# Nanobody recognition of a helical surface on a HEPN protein

The target was the HEPN AbiU2-like domain-containing protein of *Marinobacter adhaerens*, possibly one domain of it.

Target sequence: MLVRNTRTGEQLDLEGSVAERWHHSCSPWTYGWKSKINPTGYNFSEIEPESMHQFWNNNMAFVRSALIARQLSASIKELGVTNIIWTQLINSSYTTAVIEWCKAYGTNNEEFHWKKVFGENSSFITDLSWELNLTKDDLERYRVAMTEARSKRIAHSNMDGEAEIKLPQFDTAINMARATHALVIELIPRIPTEPNEIYRLNPPNFESWITHLQDSISSTIPDALAATKNVVFER

The site lay mainly on helices spanning target Leu67 to Leu79 and Ile210 to Ala226, and mixed charged, polar and hydrophobic side chains. The binder was a 117-residue nanobody, numbered sequentially.

Starting sequence: QVQLQESGGGLVQAGGSLRLSCKASGITVRSATMTWYRQAPGKERELVALIYTGGTTYTVDSVKGRFTISRDNVQNTVYLEMNNLKPEDTAVYYCNAWNLLSDKHYWGQGTQVTVSS

Predicted structure:
Amino acid sequence: MLVRNTRTGEQLDLEGSVAERWHHSCSPWTYGWKSKINPTGYNFSEIEPESMHQFWNNNMAFVRSALIARQLSASIKELGVTNIIWTQLINSSYTTAVIEWCKAYGTNNEEFHWKKVFGENSSFITDLSWELNLTKDDLERYRVAMTEARSKRIAHSNMDGEAEIKLPQFDTAINMARATHALVIELIPRIPTEPNEIYRLNPPNFESWITHLQDSISSTIPDALAATKNVVFER
Amino acid sequence: QVQLQESGGGLVQAGGSLRLSCKASGITVRSATMTWYRQAPGKERELVALIYTGGTTYTVDSVKGRFTISRDNVQNTVYLEMNNLKPEDTAVYYCNAWNLLSDKHYWGQGTQVTVSS
């Protein structure tokens, strides 16, 4: 099936799984993509499975730390806990979340940054932009905000007190992890493997995983906070 | 669209009991932190009880032992069972849902509880 990009004039002859991505609502193309990736935008023989695995692990570490920080912050306020140990853990969880996210999406000098895993000129950020319904400029502004937050939190990590630094909303970053999972699931079958090698992404279902993670956090953190509400803290 | 509908409020004598209900739609009560707040005339809204997604509950000291929060995941409804009611429990009671993943709060319109001496 021949399709044409109405903005660039690029023509594709769609076949197999690429044809399944296509649907006519995906401007600027005359037909839409069913696939979440543009396969012509990757050099699959250069994607190392272990590097992609580690890139994905950084996404999961971000999500865990972000949800832990969010639950801690909400519950400490709700339960009226003033113990400085919990305040320290809140700050550490926010700092870890920003650091882990930046390993994947921040500066290009990180070992498992998406540019190193998928290629600097790959379609990964474009495919992510499409999946999120955000422009590349929106993603760049978010990236700058997160890298600035990382730098300022590292500079202040050894000092008392003020979380004066406004963190970007983590909703965008969580949605980036969700969208990245969906993209990586579609990339895996195209990566060349050794005979008898099967590469799978864990978890295979993002929504099931994040729901279980939420339940685990919500059953653990509030109990720990409540149990220590009356514990005398030496100042 | 998320909607929370409180019911079960009313007038009751001191020492009496009421059971408040919060029926949710557009959000699953199992997947949210569900909280009862109350606001008496001229006072600030205060937390009364909550149930976390994992099932852990908390009630404030002033109502501990008298109020119990519970959840029915099949009916998608949260309850506040209020026993041994006192005049100081008189307030508008609000249901709140908080989603950890989106960090959004949703509020019901409230139900009036009046405890006469």

Each candidate was made from, and compared with, the best design so far, called the template. All structures and substitution effects came from prediction, not measurement.

## 1. p.Ser31Thr and p.Gly54Ser

Binder Ser31 in CDR1 grazed target Gln214, while Gly54 in CDR2 brushed target Ser218 and Ser219. Predicted binding was stronger, and this candidate became the template. Ser54 packed on target Ser219, Thr31 made no steady contact, and hydrogen bonds to target Ser75 and Lys229 disappeared. The new packing may have helped, but neither substitution was tested alone.

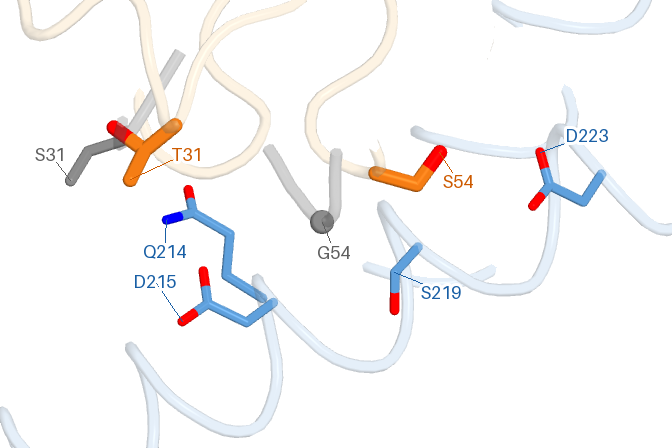
p.Ser31Thr and p.Gly54Ser near target Gln214 and Ser219, with old side chains gray, new ones orange and target residues blue. Each close-up shows one of several predicted models, with close polar atoms joined by dashes; the text follows the consensus of the predictions, so the two can differ.

## 2. p.Thr53His and p.Trp98Ser

Binder Thr53 in CDR2 rested on target Ser218, and Trp98 in CDR3 on target Gln71 and Ala74. The pair underperformed in silico. His53 packed on target Gln214 and hydrogen-bonded to Asp215, but Ser98 found no steady partner, and binder Thr56 lost target Asp223. Removing the broad indole surface was a plausible, unisolated cause.

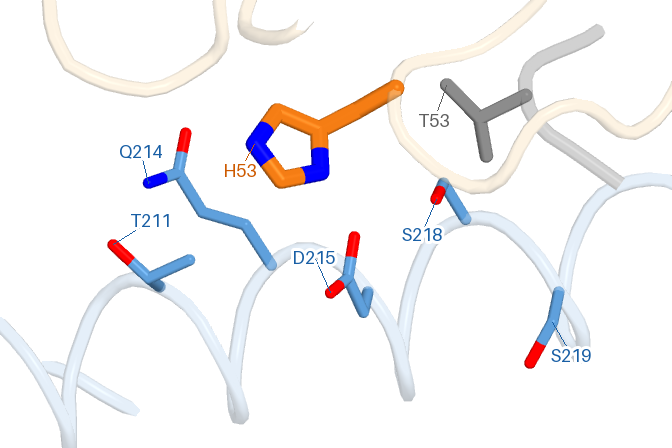
p.Thr53His beside target Gln214, Asp215 and Ser218.

## 3. p.Leu50Ile and p.Tyr52His

In CDR2, Leu50 packed on target Glu78, while Tyr52 hydrogen-bonded to that glutamate and lay against target Pro222. Computed binding went down. Ile50 scarcely reached Glu78, and His52 packed on target Ser218 and Pro222 without the hydrogen bond. Binder Tyr37 engaged Glu78 instead, apparently without compensating, although either substitution could have been responsible.

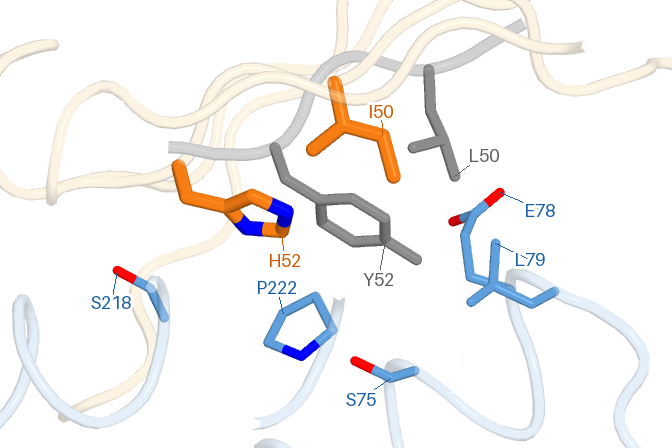
p.Leu50Ile and p.Tyr52His near target Glu78, Ser218 and Pro222.

## 4. p.Tyr52Lys

Lysine alone replaced the tyrosine that linked target Glu78 and Pro222. Predicted binding was far weaker, and no reliable pose emerged. Although lysine could in principle pair with glutamate, its flexible chain probably could not substitute for a flat ring holding a hydroxyl in place.

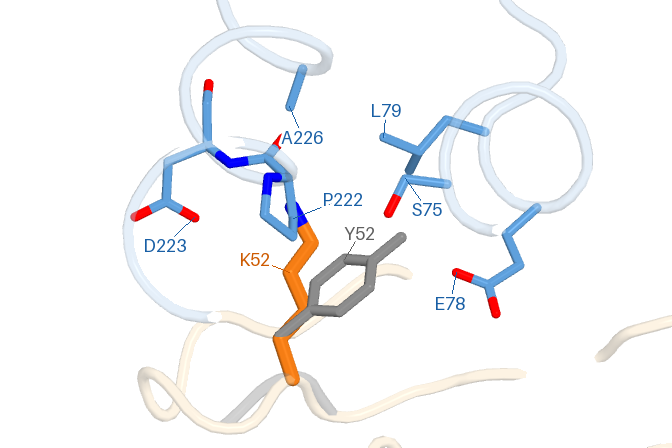
p.Tyr52Lys, overlaid on the template's pose, near target Glu78 and Pro222.

## 5. p.Ser54Arg

Binder Ser54 sat against target Ser219. Its replacement was computed to be unfavorable. Arg54 still touched Ser219 but formed no salt bridge with nearby target Asp223, so it may have added bulk without a useful charge pairing.

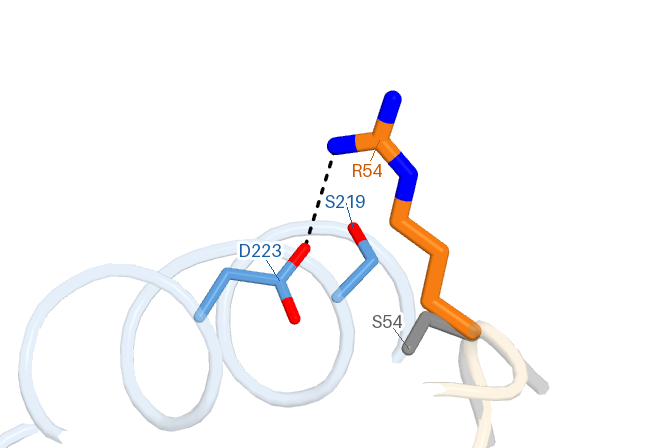
p.Ser54Arg beside target Ser219 and Asp223.

## 6. p.Thr56Tyr

Thr56 in CDR2 both packed on and hydrogen-bonded to target Asp223. The candidate outperformed the template in silico and replaced it. Tyr56 gave up the hydrogen bond but covered target Asp223 and Ala226, while binder Tyr52 gained packing on target Ser75 and Leu79. The wider contact surface likely outweighed the lost bond.

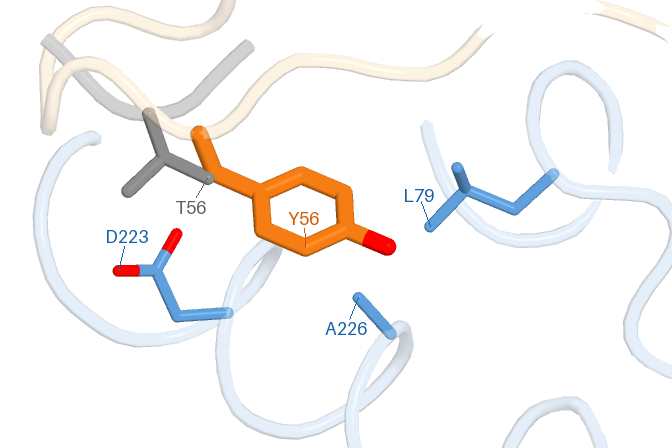
p.Thr56Tyr with target Leu79, Asp223 and Ala226.

## 7. p.Tyr52Ser

Binder Tyr52 now lay against target Ser75, Leu79 and Pro222, still hydrogen-bonded to Glu78. With serine there, computed binding fell sharply, and the complex could not be modelled with confidence. Serine retained a hydroxyl but presumably lacked both the reach to Glu78 and the bulk to fill the space.

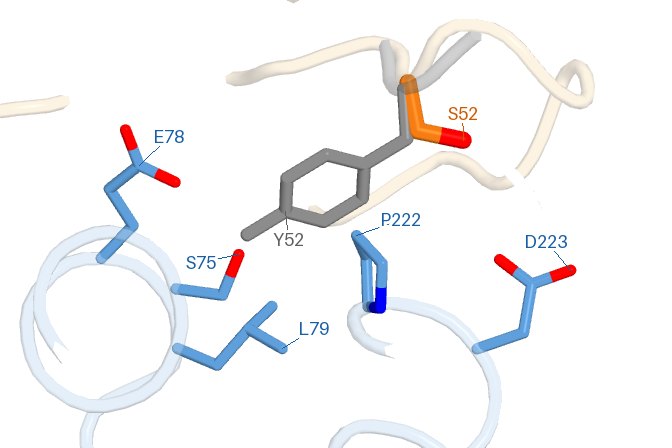
p.Tyr52Ser, superposed on the template's pose, among target Ser75, Glu78, Leu79 and Pro222.

## 8. p.Thr53Leu

Binder Thr53 packed on target Ser218 and hydrogen-bonded to its backbone. Predicted binding was essentially unchanged, and the template was retained. Leu53 kept the packing without the bond, and binder Tyr52 lost touch with target Ser75. The threonine's hydrogen bond therefore seemed dispensable.

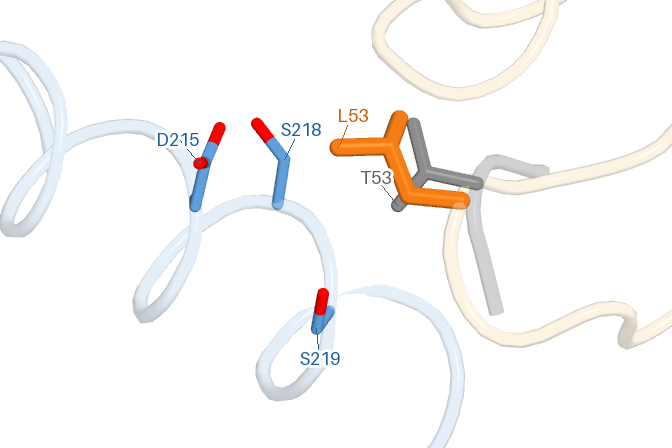
p.Thr53Leu near target Asp215, Ser218 and Ser219.

## 9. p.Ser54Arg

In the Tyr56 template, binder Ser54 hydrogen-bonded to target Asp223. Here arginine was computed to be strongly unfavorable. Arg54 merely packed on target Ser219. The penalty exceeded that in candidate 5, perhaps because a hydrogen bond was now sacrificed as well.

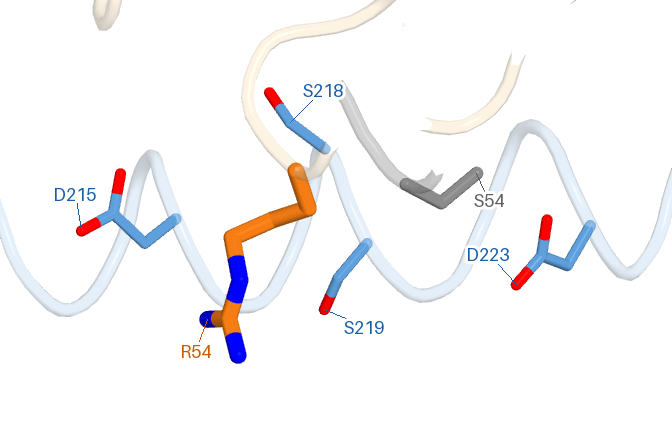
p.Ser54Arg near target Ser218, Ser219 and Asp223.

## 10. p.Tyr52Arg and p.Ser54Ala

These substitutions removed the binder hydroxyls that bonded to target Glu78 and Asp223, along with the ring against target Ser75, Leu79 and Pro222. The candidate underperformed badly in silico and had no dependable pose. Given the earlier results, losing Tyr52 could have sufficed, leaving the effect of alanine unknown.

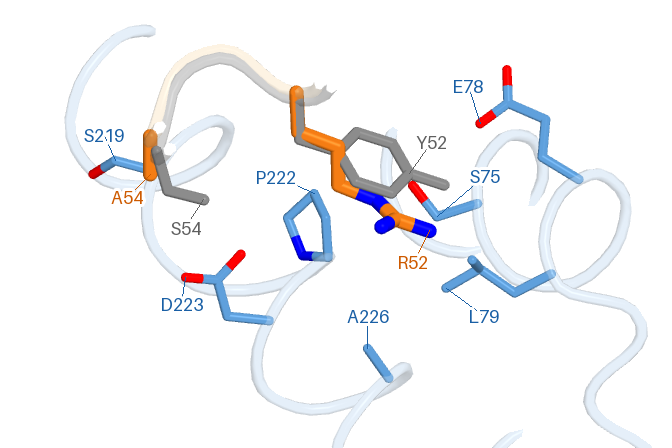
p.Tyr52Arg and p.Ser54Ala, laid onto the template's pose, near target Glu78, Pro222 and Asp223.

## 11. p.Tyr52Phe and p.Tyr58Phe

Two CDR2 tyrosines lost their hydroxyls: Tyr52, bonded to target Glu78, and Tyr58, which packed on target Leu79 and Lys229. Predicted binding was much weaker. Phe52 kept target Leu79 and Pro222 but lost Ser75 and Glu78, and Phe58 kept only Leu79. Binder Tyr37 picked up a bond to Glu78. The result suggested that the Tyr52 hydroxyl mattered, though position 58 may have contributed.

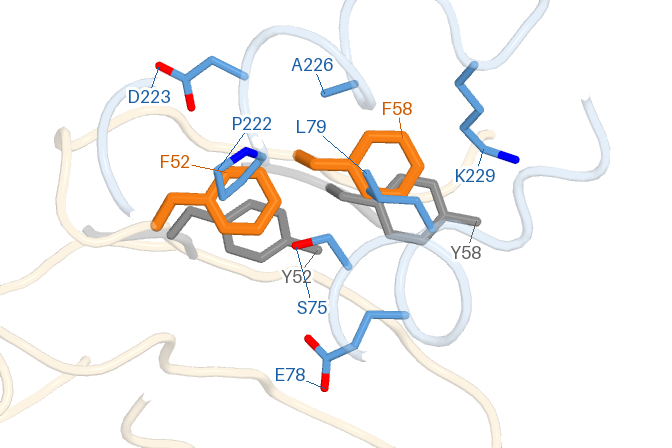
p.Tyr52Phe and p.Tyr58Phe around target Glu78, Leu79, Pro222 and Lys229.

## 12. p.Leu100Ala

Leu100 in CDR3 touched target Leu67, Arg70, Gln71, Gln214 and Ile217, and its backbone hydrogen-bonded to Arg70. Computed binding went up, making this the new template. Ala100 kept the Leu67 contact and the backbone bond. Binder Asn99 now packed on target Gln214, and Thr53 gained a hydrogen bond to target Ser218. The smaller side chain may have relieved crowding and let the loop settle.

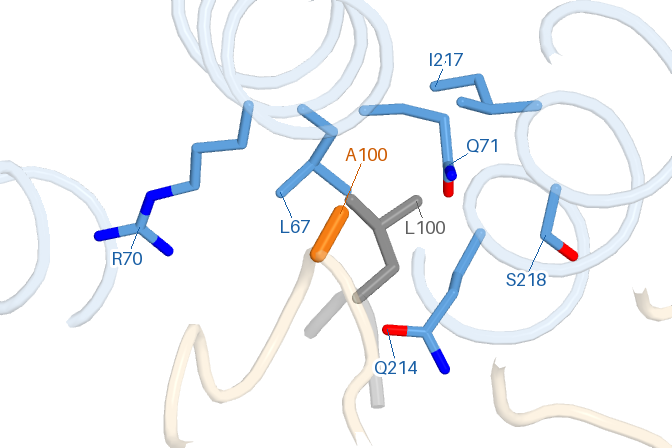
p.Leu100Ala among target Leu67, Arg70, Gln71, Gln214 and Ile217.

## 13. p.Tyr52Lys

In the Ala100 template, binder Tyr52 still contacted target Ser75, Glu78, Leu79 and Pro222. Lysine was again computed to be highly unfavorable, with no trustworthy pose. The altered CDR3 evidently did not lessen the dependence on this tyrosine.

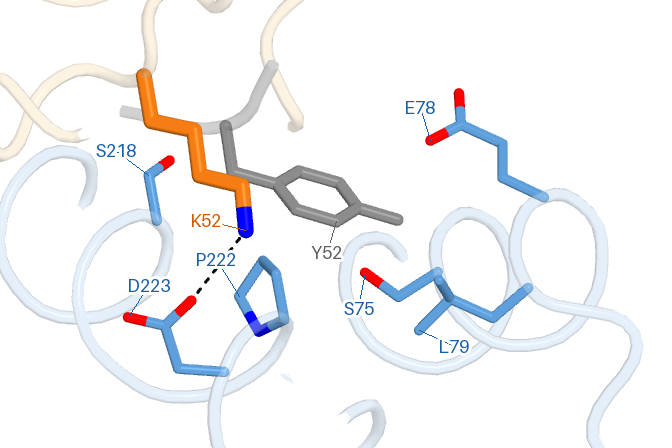
p.Tyr52Lys, placed on the template's pose, near target Ser75, Glu78, Leu79 and Pro222.

## 14. p.Tyr52Leu

An aliphatic side chain replaced the ring that packed on target Ser75, Leu79 and Pro222 and bonded to Glu78. Computed binding dropped steeply, leaving the pose uncertain. Hydrophobicity alone appeared insufficient, since leucine offered neither a flat face nor a hydrogen-bond donor.

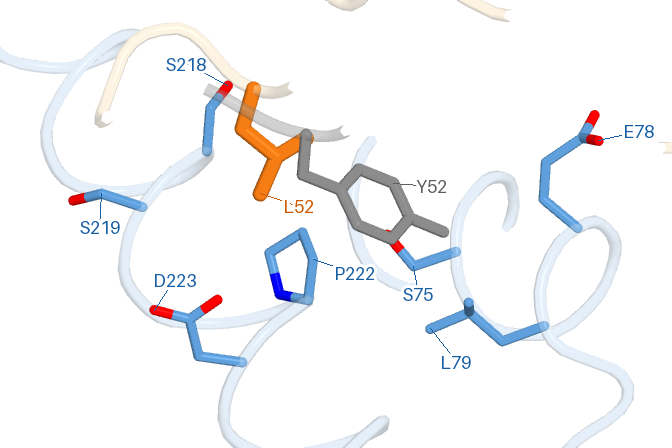
p.Tyr52Leu, overlaid on the template's pose, beside target Glu78, Leu79 and Pro222.

## 15. p.Ser102Val

Ser102 in CDR3 only skimmed target Asp171. The candidate performed about as well as the template in silico and was not carried forward. Val102 lightly brushed target Arg70 and Asp171, and binder Ala100 gained packing on target Gln71. The position was probably too peripheral to matter much.

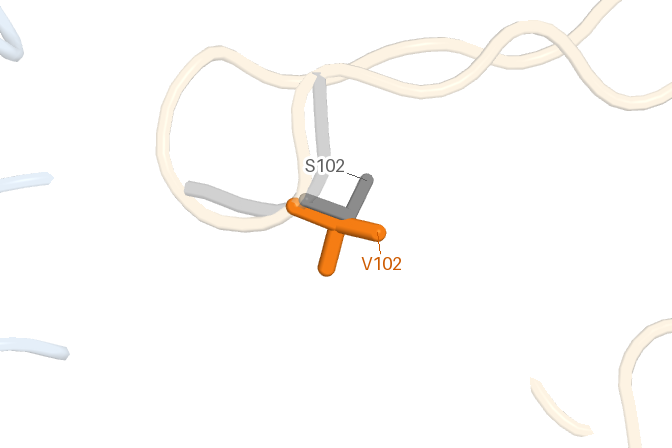
p.Ser102Val, with no target residue close enough to be drawn.

## 16. p.Ser54Leu and p.Tyr58Trp

Binder Ser54 packed on target Ser219 and hydrogen-bonded to Asp223, while Tyr58 rested on target Leu79. Predicted binding weakened greatly. Leu54 touched Ser219 and Asp223, bonding to the latter through its backbone, but Trp58 left Leu79 and only grazed target Lys229. Binder Thr31 gained contacts, whereas Leu47 lost target Glu78 and Thr53 lost target Ser218. One or both larger side chains may have shifted the interface.

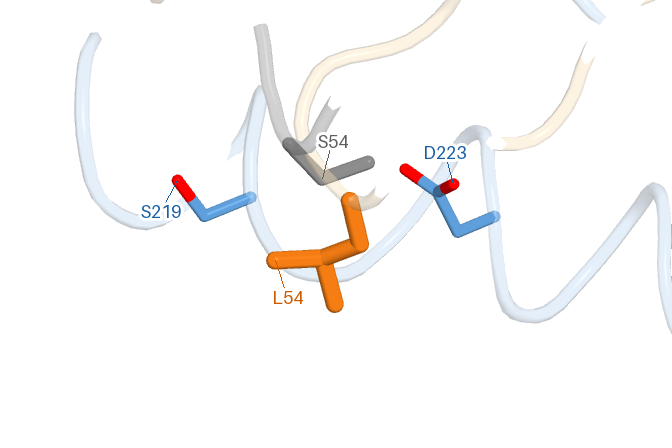
p.Ser54Leu beside target Ser219 and Asp223.

## What the target wanted from a binder

Candidate 12 was the best design, carrying p.Ser31Thr, p.Gly54Ser, p.Thr56Tyr and p.Leu100Ala. Its interface was confidently modelled, and its predicted binding was far stronger than that of the starting design.

Final sequence: QVQLQESGGGLVQAGGSLRLSCKASGITVRTATMTWYRQAPGKERELVALIYTSGYTYTVDSVKGRFTISRDNVQNTVYLEMNNLKPEDTAVYYCNAWNALSDKHYWGQGTQVTVSS

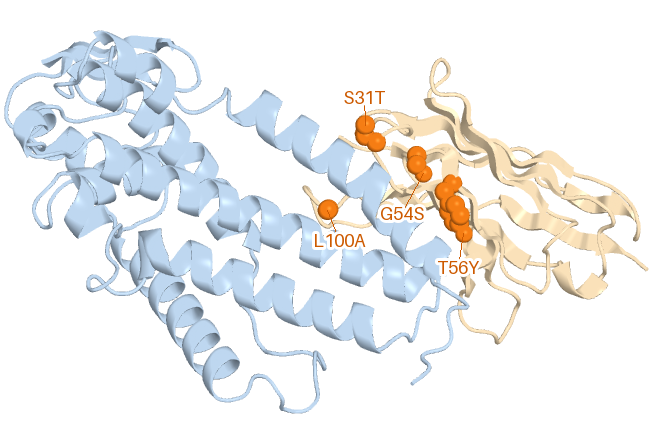
The final complex, with the target pale blue, the binder pale orange and side chains differing from the start as orange spheres.

Above all, the predictions favored tyrosine at binder position 52, with its ring against target Ser75, Leu79 and Pro222 and its hydroxyl reaching Glu78. They also favored a small polar serine at 54 beside target Ser219 and Asp223, a broad tyrosine at 56 over target Asp223 and Ala226, and a compact alanine at 100 against target Leu67.

Around target Arg70, the modelled interface relied on backbone hydrogen bonds from binder Ala100 and Leu101, a salt bridge from Asp103 and packing by Trp98. Binder Leu47 and Leu50 lay on target Glu78, Tyr58 covered target Leu79, and Arg30 paired with target Asp215, although none of these supporting side chains was varied alone. Leucine at 53 and valine at 102 were tolerated without gain.

The predictions argued against replacing Tyr52 and against arginine at 54, despite the acidic target residues nearby. Substitutions at 50, 58 and 98 warranted caution, since each appeared only in an unfavorable pair.